# Reworking an antibody Fv against the toxin RelE

The target, addiction module toxin RelE: MYQILTTNEFDEKFNKLDKSVKIQIENEIEQLETNPYVGKSLGYKFFREKKVKNYRFYYLIYEEYVVVFVITISKKKDQQKAIDTIRVLIPYYREEIKKQFKQSSSKV

The starting Fv: VH: QVQLVQSGAEVKKPGASVKVSCKASGYTFTSSYMHWVRQAPGQGLEWMGRIYVGDGDTKYAPRLQDRVTMTRDTSTSTVYMELSSLRSEDTAVYYCARNKNLSRLDYWGQGTTVTVSS VL: DVVMTQSPLSLPVTLGQPASISCKSSQSVDSMINGGRVHWFQQRPGQSPRRLIYKVFIQSSGVPDRFSGSGSGTDFTLKISRVEAEDVGVYYCMQDKNPPVTFGQGTRLEIK

This is the structural model for those sequences.
């Protein structure tokens, strides 16, 4: 089972979505717990997206820690901008995940 | 659809033990955490601990760690909380509540009243 | 342990008016990778607690839109835009970033 983490940016955008879209995204995230590789690869095996209606959400897979890190949501028209932004930040996210799981005793 | 049903009220003497059950339905039980939270009369909420249902891994509040045990039975979709060496201060309503995915304590059991009196 | 301090502890409100409850943590309970780890619960008289808001902002299913959450770092707020009669009860904040999980003391909301 993969642990799911979400950023503040994802949470804020998710909270503003219509209830039907929220439910669909929650269902897609549940699938990622068992198989995060069902999403579309975005140039790296560990960087993927899932489509929900006219939205996409983007996530990174950290096999070393058995973690899926959900980064943000975008509309279809903003897809490439979201992908490019996340790609630049991959090294930063890796370091933040590493810090979190080196302190595993602080998790509840 | 999601439902947590707890065992009935208990009256115990100091020094005894109590074991409260929480039966889950309506979701994938083994991919979730179950938390236990208690509330003394007229008081706030106190976290006791949690169990990951999939592997039985537990984490307990340091204050209760020596007296509390949490277990699960996946064949009956039931989580158990046992509190030993009961004191009058343990008189409370005991709740189970689940953690699943993004959801944090999203469904709560109806509560189980435990009264410890001499 | 992270101490969660709520204010006010007693909140009499006129029906239809807004209400605001503060929760302050003794240390930061948010991060970039896992968001804010503060959640809000309502306990109506004689009932089990009910989750209203989780991860600072996210509204629980079935919770009226008049409930909203905000905050970061150590300072978090629950707002009710228009208090209704069914909102009477005790409200708790909770953090689950740093074990053990800890709750605020509760804020008793009453209609004046």
């Amino acid at each position: 089972m993969y642990q799911i983490l979400t950023t503040n940016e994802f949470d804020e955008k998710f909270n503003k979505l219509d209830k039907s879209v929220k439910i669909q995204i929650e269902n897609e995230i549940e699938q990622l717990e068992t198989n995060p590789y069902v999403g579309k690869s975005l140039g790296y095996k560990f960087f993927r997206e899932k489509k929900v209606k006219n939205y996409r959400f983007y996530y990174l897979i950290y096999e070393e820690y058995v973690v899926v890190f959900v980064i943000t949501i975008s509309k279809k028209k903003d897809q490439q901008k979201a992908i490019d932004t996340i790609r630049v930040l991959i090294p930063y996210y890796r370091e933040e995940i590493k810090k979190q799981f080196k302190q595993s005793s602080s998790k509840v | 659809q999601v439902q947590l049903v707890q065992s009935g009220a208990e009256v115990k003497k100091p020094g005894a033990s109590v074991k409260v059950s929480c039966k889950a339905s309506g979701y994938t039980f083994t991919s979730s955490y179950m938390h236990w939270v208690r509330q003394a009369p007229g008081q706030g909420l106190e976290w006791m601990g949690r169990i990951y249902v999939g592997d039985g891994d537990t984490k307990y509040a340091p204050r209760l760690q020596d007296r509390v045990t949490m277990t699960r039975d996946t064949s009956t979709s039931t989580v158990y909380m046992e509190l030993s060496s009961l004191r009058s201060e343990d008189t409370a309503v005991y709740y189970c509540a689940r953690n699943k995915n993004l959801s944090r304590l999203d469904y709560w059991g109806q509560g189980t009243t435990v009264t410890v009196s001499s | 342990d992270v101490v969660m301090t709520q204010s006010p502890l007693s909140l009499p409100v006129t029906l239809g008016q807004p209400a605001s409850i503060s929760c302050k943590s003794s240390q930061s309970v948010d991060s970039m990778i896992n968001g804010g780890r503060v959640h809000w619960f309502q306990q109506r008289p004689g009932q089990s607690p009910r989750r209203l808001i989780y991860k600072v902002f996210i509204q629980s299913s079935g919770v009226p839109d008049r409930f909203s959450g905000s905050g970061s770092g150590t300072d978090f707020t629950l707002k009710i835009s228009r208090v209704e009669a069914e909102d009477v009860g005790v409200y708790y904040c909770m953090q689950d970033k740093n074990p053990p999980v800890t709750f605020g003391q509760g804020t008793r909301l009453e209609i004046k």

The site combined RelE's N-terminal strand, the helix following it, and a patch formed by Phe69 and the Tyr92–Gln100 stretch. Light-chain CDR1 covered that patch and reached the strand, while light-chain CDR2 lay along target Asp11 to Asn15. The heavy chain met target Met1, Ile29, Glu30 and Glu33.

Residues are numbered sequentially along each chain. All structures and outcomes here were computed, and only experiments could confirm them.

## Round 1: heavy-chain Asn101Glu / light-chain Asn98Pro

Asn101Glu/Asn98Pro ranked far worse than the starting Fv and was dropped. Heavy-chain Asn101 had rested against target Glu33, while light-chain Asn98 grazed target Val108. The variant could not be placed reliably. Repulsion between glutamates is plausible, but the proline may also have distorted its loop.

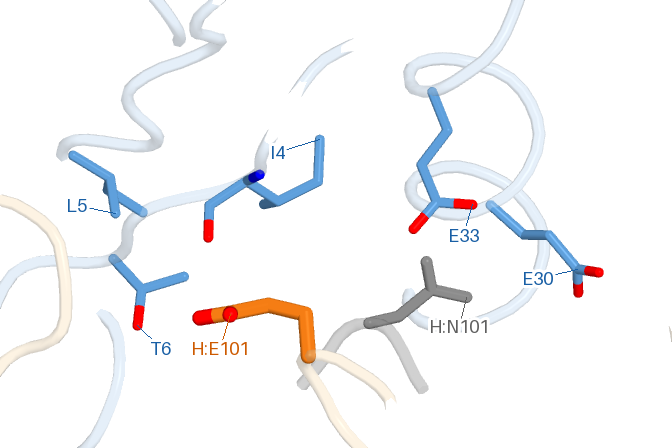
Heavy-chain Asn101Glu overlaid on the earlier pose near target Glu30 and Glu33, with the old side chain gray, the new one orange and the target blue. Dashes in these pictures mark polar contacts in a single prediction; some don't hold up in repeat predictions, and the text doesn't count them.

## Round 2: light-chain Met32Pro/Asn98Tyr

The modelled interface improved with Met32Pro/Asn98Tyr, which became the working design. Light-chain Met32 had packed against target Tyr92 and Tyr93; the proline only brushed that area, and light-chain Tyr98 stayed peripheral. Heavy-chain Asn101 gained a backbone hydrogen bond to target Glu33. Proline may have stiffened the loop, though neither replacement was tested alone.

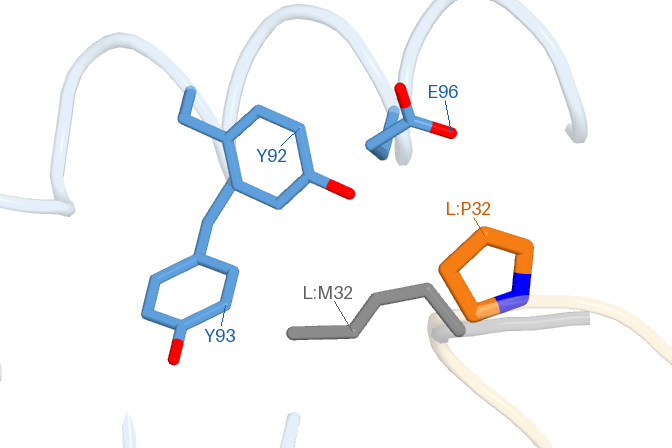
Light-chain Met32Pro beside target Tyr92, Tyr93 and Glu96.

## Round 3: light-chain Gly36Asn

Gly36Asn scored below the working design and was discarded. Where glycine had hardly reached target Asn8, asparagine hydrogen-bonded to it through both backbone and side chain. Other contacts formed too, but heavy-chain Lys100 lost its salt bridge to target Glu30, and heavy-chain Tyr52 left target Met1. The local gain may have cost a better fit elsewhere.

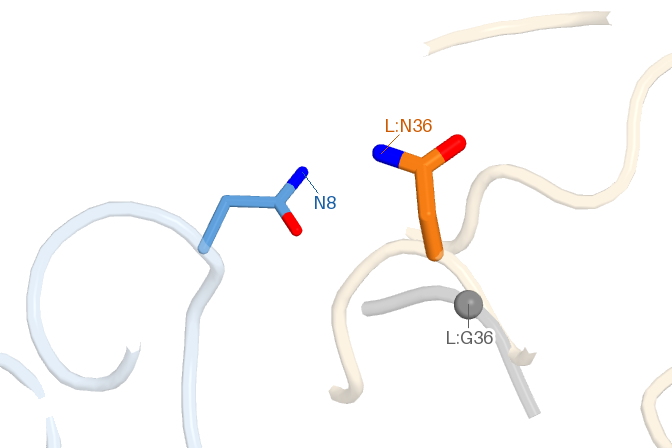
Light-chain Gly36Asn with target Asn8.

## Round 4: light-chain Ile33Val

Ile33Val was predicted to be harmless, but offered no advantage and was not kept. Valine met the same target residues as isoleucine: Phe69, Glu96, Ile97 and Gln100. This patch apparently accepted either branched aliphatic side chain.

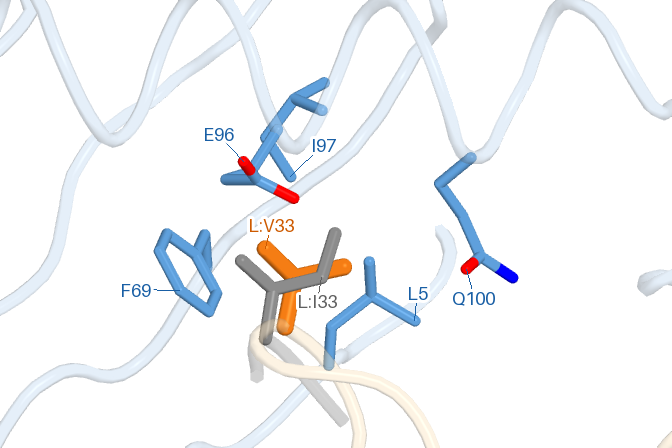
Light-chain Ile33Val among target Phe69, Glu96, Ile97 and Gln100.

## Round 5: light-chain Ile33Lys/Asn34Leu

With Ile33Lys/Asn34Leu the modelled interface deteriorated sharply, so the working design stood. No dependable pose emerged. Lysine would bring a charge against target Phe69 and Ile97, and leucine could not reproduce the hydrogen bond from light-chain Asn34 to the backbone of target Thr6. Either could have been responsible.

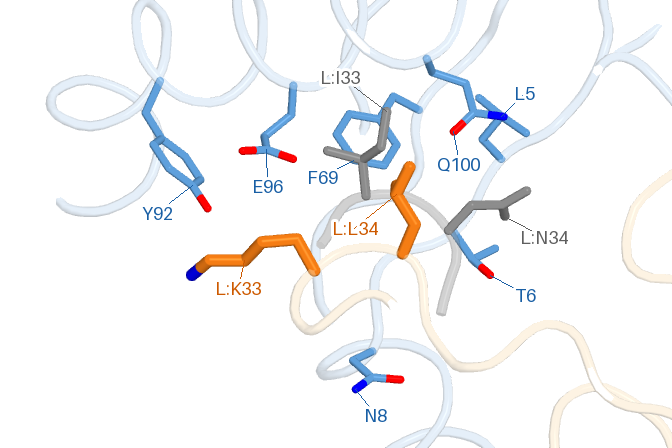
Light-chain Ile33Lys/Asn34Leu near target Leu5, Thr6 and Phe69.

## Round 6: heavy-chain Asn101Asp / light-chain Ile58Val

By the model, Asn101Asp/Ile58Val was much less likely to bind, and it was dropped. Heavy-chain Asn101 had bonded to target Glu33, and light-chain Ile58 had leaned on target Asp11 and Phe14; the variant's placement was uncertain. A second acid at position 101 again suggested repulsion, although shortening the isoleucine may have contributed.

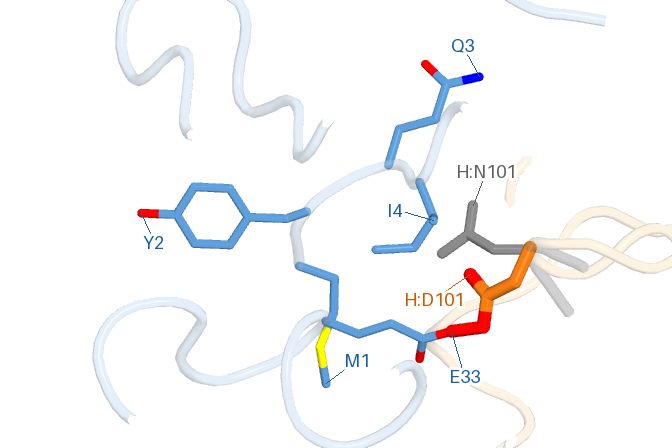
Heavy-chain Asn101Asp with target Met1 to Ile4 and Glu33.

## Round 7: heavy-chain Tyr52Trp / light-chain Ile33Phe/Lys55His

Tyr52Trp/Ile33Phe/Lys55His fell far below the working design and was rejected. Light-chain Lys55 had hydrogen-bonded to target Thr6 and paired with Asp11, a role that shorter, mostly neutral histidine would struggle to fill. The other replacements added bulk at contacts with target Met1 and the Phe69 patch. With no trustworthy pose, the cause remained open.

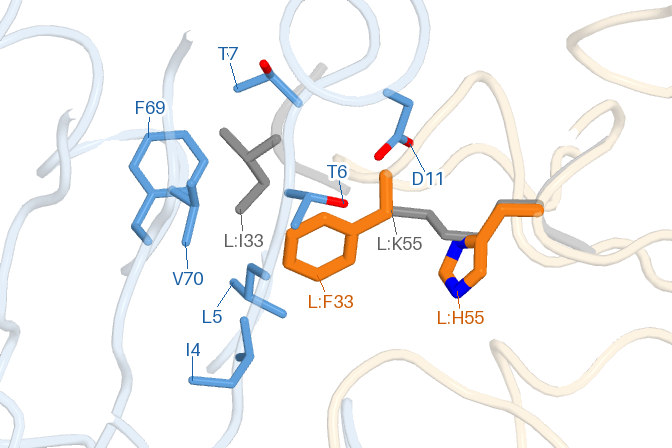
Light-chain Ile33Phe/Lys55His overlaid on the earlier pose, with target Thr6, Asp11 and Phe69.

## Round 8: heavy-chain Ser31Asn/Arg104Gln

The ranking hardly moved with Ser31Asn/Arg104Gln, and neither was retained. Asparagine lay against target Met1 as serine had, and glutamine gave up only a glancing contact with target Val108. Two hydrogen bonds elsewhere disappeared without evident cost.

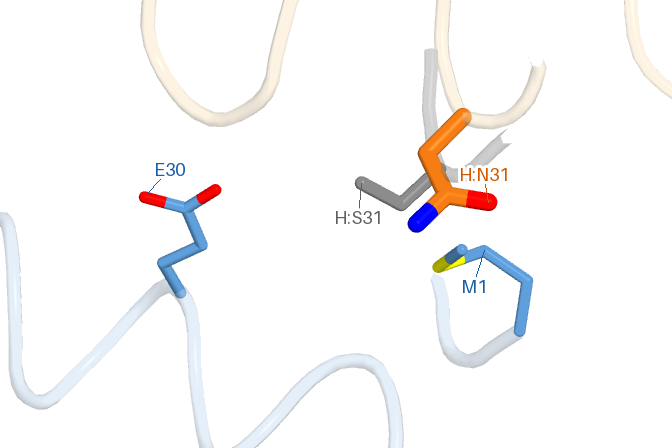
Heavy-chain Ser31Asn near target Met1 and Glu30.

## Round 9: heavy-chain Ser32Tyr

Ser32Tyr was predicted to be helpful and joined the working design. Serine had skimmed target Met1, yet tyrosine made no lasting target contact, so its effect was presumably indirect. Heavy-chain Lys100 gained a salt bridge to target Glu33, light-chain Asp30 bonded to target Asn8, and light-chain Gly35 paired backbone to backbone with target Thr6. These gains apparently outweighed the loss of the heavy-chain Tyr52 contact and Asn101 backbone bond.

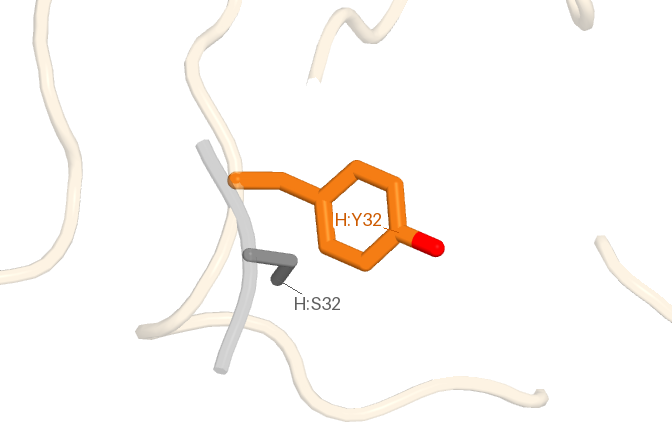
Heavy-chain Ser32Tyr, with no target residue near enough to show.

## Round 10: heavy-chain Ser31Tyr / light-chain Ile33Phe/Tyr54Arg

Ser31Tyr/Ile33Phe/Tyr54Arg ranked worse and was set aside. Heavy-chain Tyr31 stayed on target Met1, and light-chain Arg54, a framework residue, formed a salt bridge with target Glu26. The phenylalanine, however, traded target Ile97 and Gln100 for Tyr92 and Tyr93, while its loop lost hydrogen bonds to target Thr6 and Asn8. The larger ring may have displaced the loop.

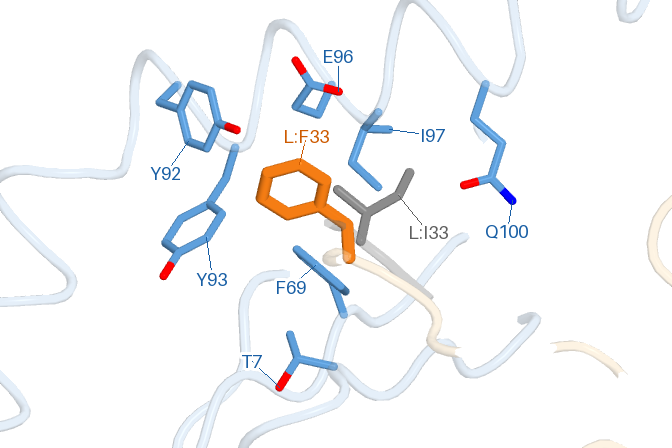
Light-chain Ile33Phe among target Phe69, Tyr92, Tyr93 and Ile97.

## Round 11: heavy-chain Leu102Asn / light-chain Ser31Arg/Pro32Leu

Predicted to be very harmful, Leu102Asn/Ser31Arg/Pro32Leu went no further. Light-chain Pro32 had by now settled against target Tyr92 and Glu96, whereas the other two positions made only faint contacts. The variant had no convincing pose; losing proline's rigidity or heavy-chain Leu102's hydrophobic surface could have mattered.

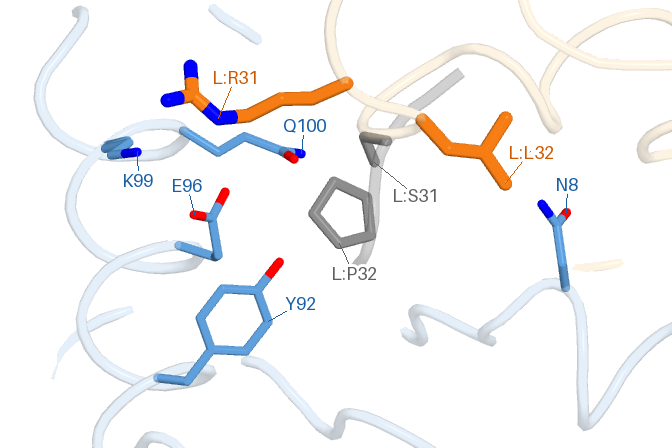
Light-chain Ser31Arg/Pro32Leu overlaid on the earlier pose near target Tyr92, Glu96 and Gln100.

## Round 12: heavy-chain Lys100Arg/Asp106Arg

Lys100Arg/Asp106Arg scored about level with the working design, which stayed unchanged. Heavy-chain Arg100 preserved the salt bridge to target Glu33 and also reached Met1, suggesting that either positive side chain would serve. Heavy-chain position 106 had no stable target contact before or after.

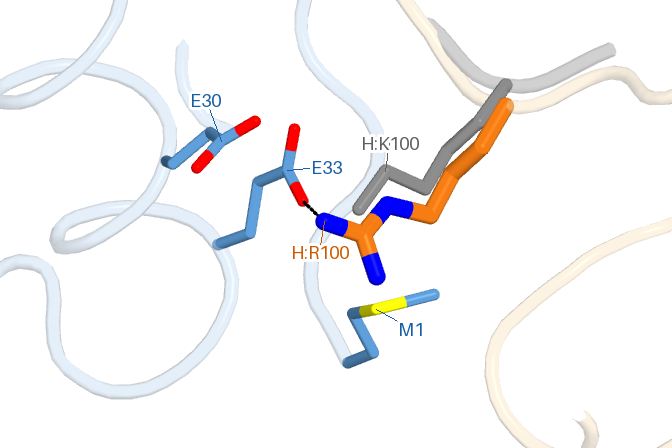
Heavy-chain Lys100Arg with target Met1, Glu30 and Glu33.

## Round 13: light-chain Pro99Phe

Pro99Phe was essentially neutral in the model and was not adopted. Proline had packed against target Val108, which phenylalanine merely grazed. Contact with this C-terminal residue probably counted for little.

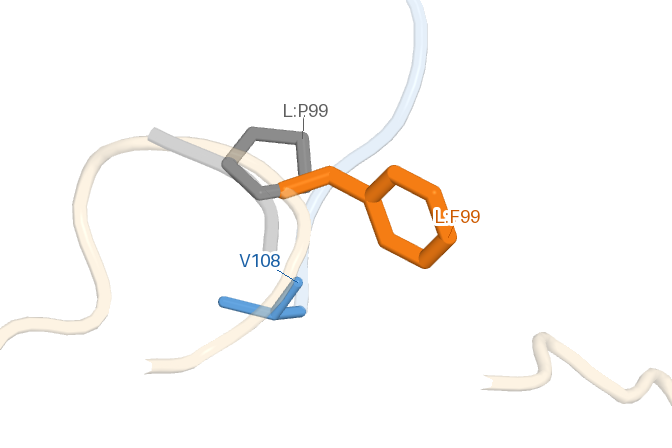
Light-chain Pro99Phe beside target Val108.

## Round 14: heavy-chain Ser31Phe / light-chain Ile33Val/Gln59Asn

Ser31Phe/Ile33Val/Gln59Asn scored above the working design and replaced it. Each position kept its partners: heavy-chain Phe31 on target Met1, light-chain Val33 in the Phe69 patch, and the backbone of light-chain Asn59 bonded to target Asn15. Light-chain Asn34 lost its bond to target Thr6. Aromatic rings pack well against methionine, and valine alone had been neutral, but the contacts did not clearly explain the gain.

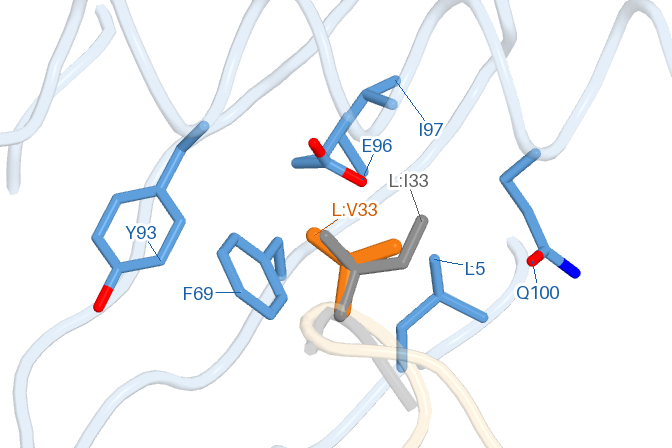
Light-chain Ile33Val with target Leu5, Phe69, Glu96, Ile97 and Gln100.

## Round 15: heavy-chain Leu102Ile / light-chain Asn59Gln/Tyr98Phe

The modelled interface deteriorated with Leu102Ile/Asn59Gln/Tyr98Phe, and the set was dropped. Heavy-chain Leu102 had packed against target Thr6, which isoleucine scarcely reached. Light-chain Gln59 kept the backbone bond to target Asn15, and light-chain Phe98 added only a slight touch on target Val108. Looser packing at Thr6 is one possible cause.

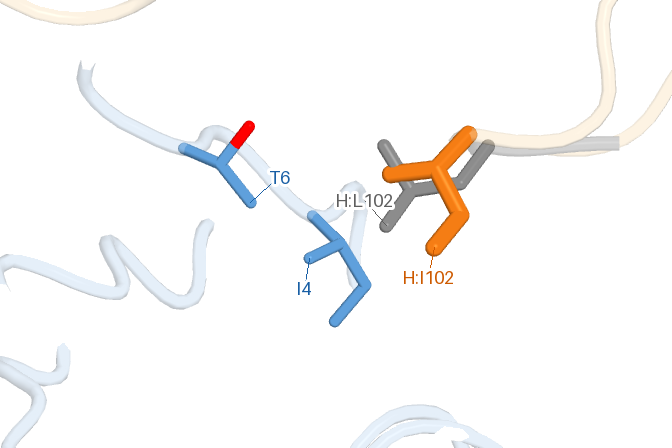
Heavy-chain Leu102Ile near target Ile4 and Thr6.

## Round 16: heavy-chain Asn101Ser/Leu102Ile / light-chain Gly36Asn

Asn101Ser/Leu102Ile/Gly36Asn ranked far worse and was not kept. Heavy-chain Asn101 had been hydrogen-bonding to target Glu33 and the backbone of Tyr2 and Ile4; of these bonds, serine retained only the one to Ile4. Isoleucine again loosened the contact with target Thr6. Light-chain Asn36 added a side-chain bond to target Asn8, but had already been unfavorable alone. All three may have contributed.

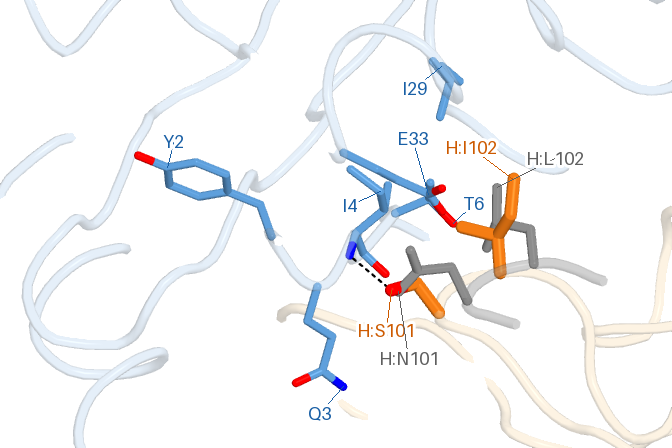
Heavy-chain Asn101Ser/Leu102Ile with target Tyr2, Ile4, Thr6 and Glu33.

## The resulting design

The best design came from round 14 and ranked far above the start. It carried heavy-chain Ser31Phe/Ser32Tyr and light-chain Met32Pro/Ile33Val/Gln59Asn/Asn98Tyr.

Its sequence: VH: QVQLVQSGAEVKKPGASVKVSCKASGYTFTFYYMHWVRQAPGQGLEWMGRIYVGDGDTKYAPRLQDRVTMTRDTSTSTVYMELSSLRSEDTAVYYCARNKNLSRLDYWGQGTTVTVSS VL: DVVMTQSPLSLPVTLGQPASISCKSSQSVDSPVNGGRVHWFQQRPGQSPRRLIYKVFINSSGVPDRFSGSGSGTDFTLKISRVEAEDVGVYYCMQDKYPPVTFGQGTRLEIK

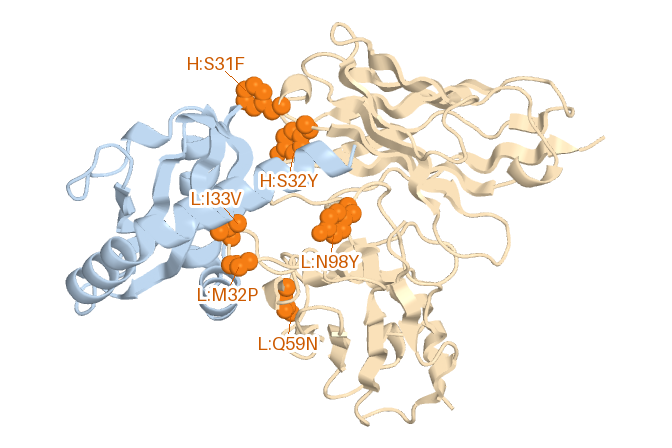
The final complex, with RelE pale blue, the Fv pale orange and side chains that differ from the start as orange spheres.

## What RelE wants from a binder

The predictions favored holding RelE's N-terminal strand with both chains. On the heavy chain, that meant Asn101 for hydrogen bonds to the target backbone, Leu102 against target Thr6, and lysine or arginine at 100 facing target Glu33. Heavy-chain position 31 accepted small or aromatic side chains against target Met1, while heavy-chain Tyr32 seemed to help indirectly.

On the light chain, the model favored valine or isoleucine at 33 for the target's Phe69 patch, in a loop with Pro32, Asn34 and two glycines whose backbones bonded to target Thr6 and Asn8. Light-chain Lys55 supplied a positive charge for target Asp11, and hydrophobic light-chain Phe57 and Ile58 covered the same helix.

The predictions argued against asparagine at light-chain 36, despite its extra hydrogen bonds. They also disfavored acids at heavy-chain 101, isoleucine at heavy-chain 102, and lysine or phenylalanine at light-chain 33, although those were only tried alongside other replacements.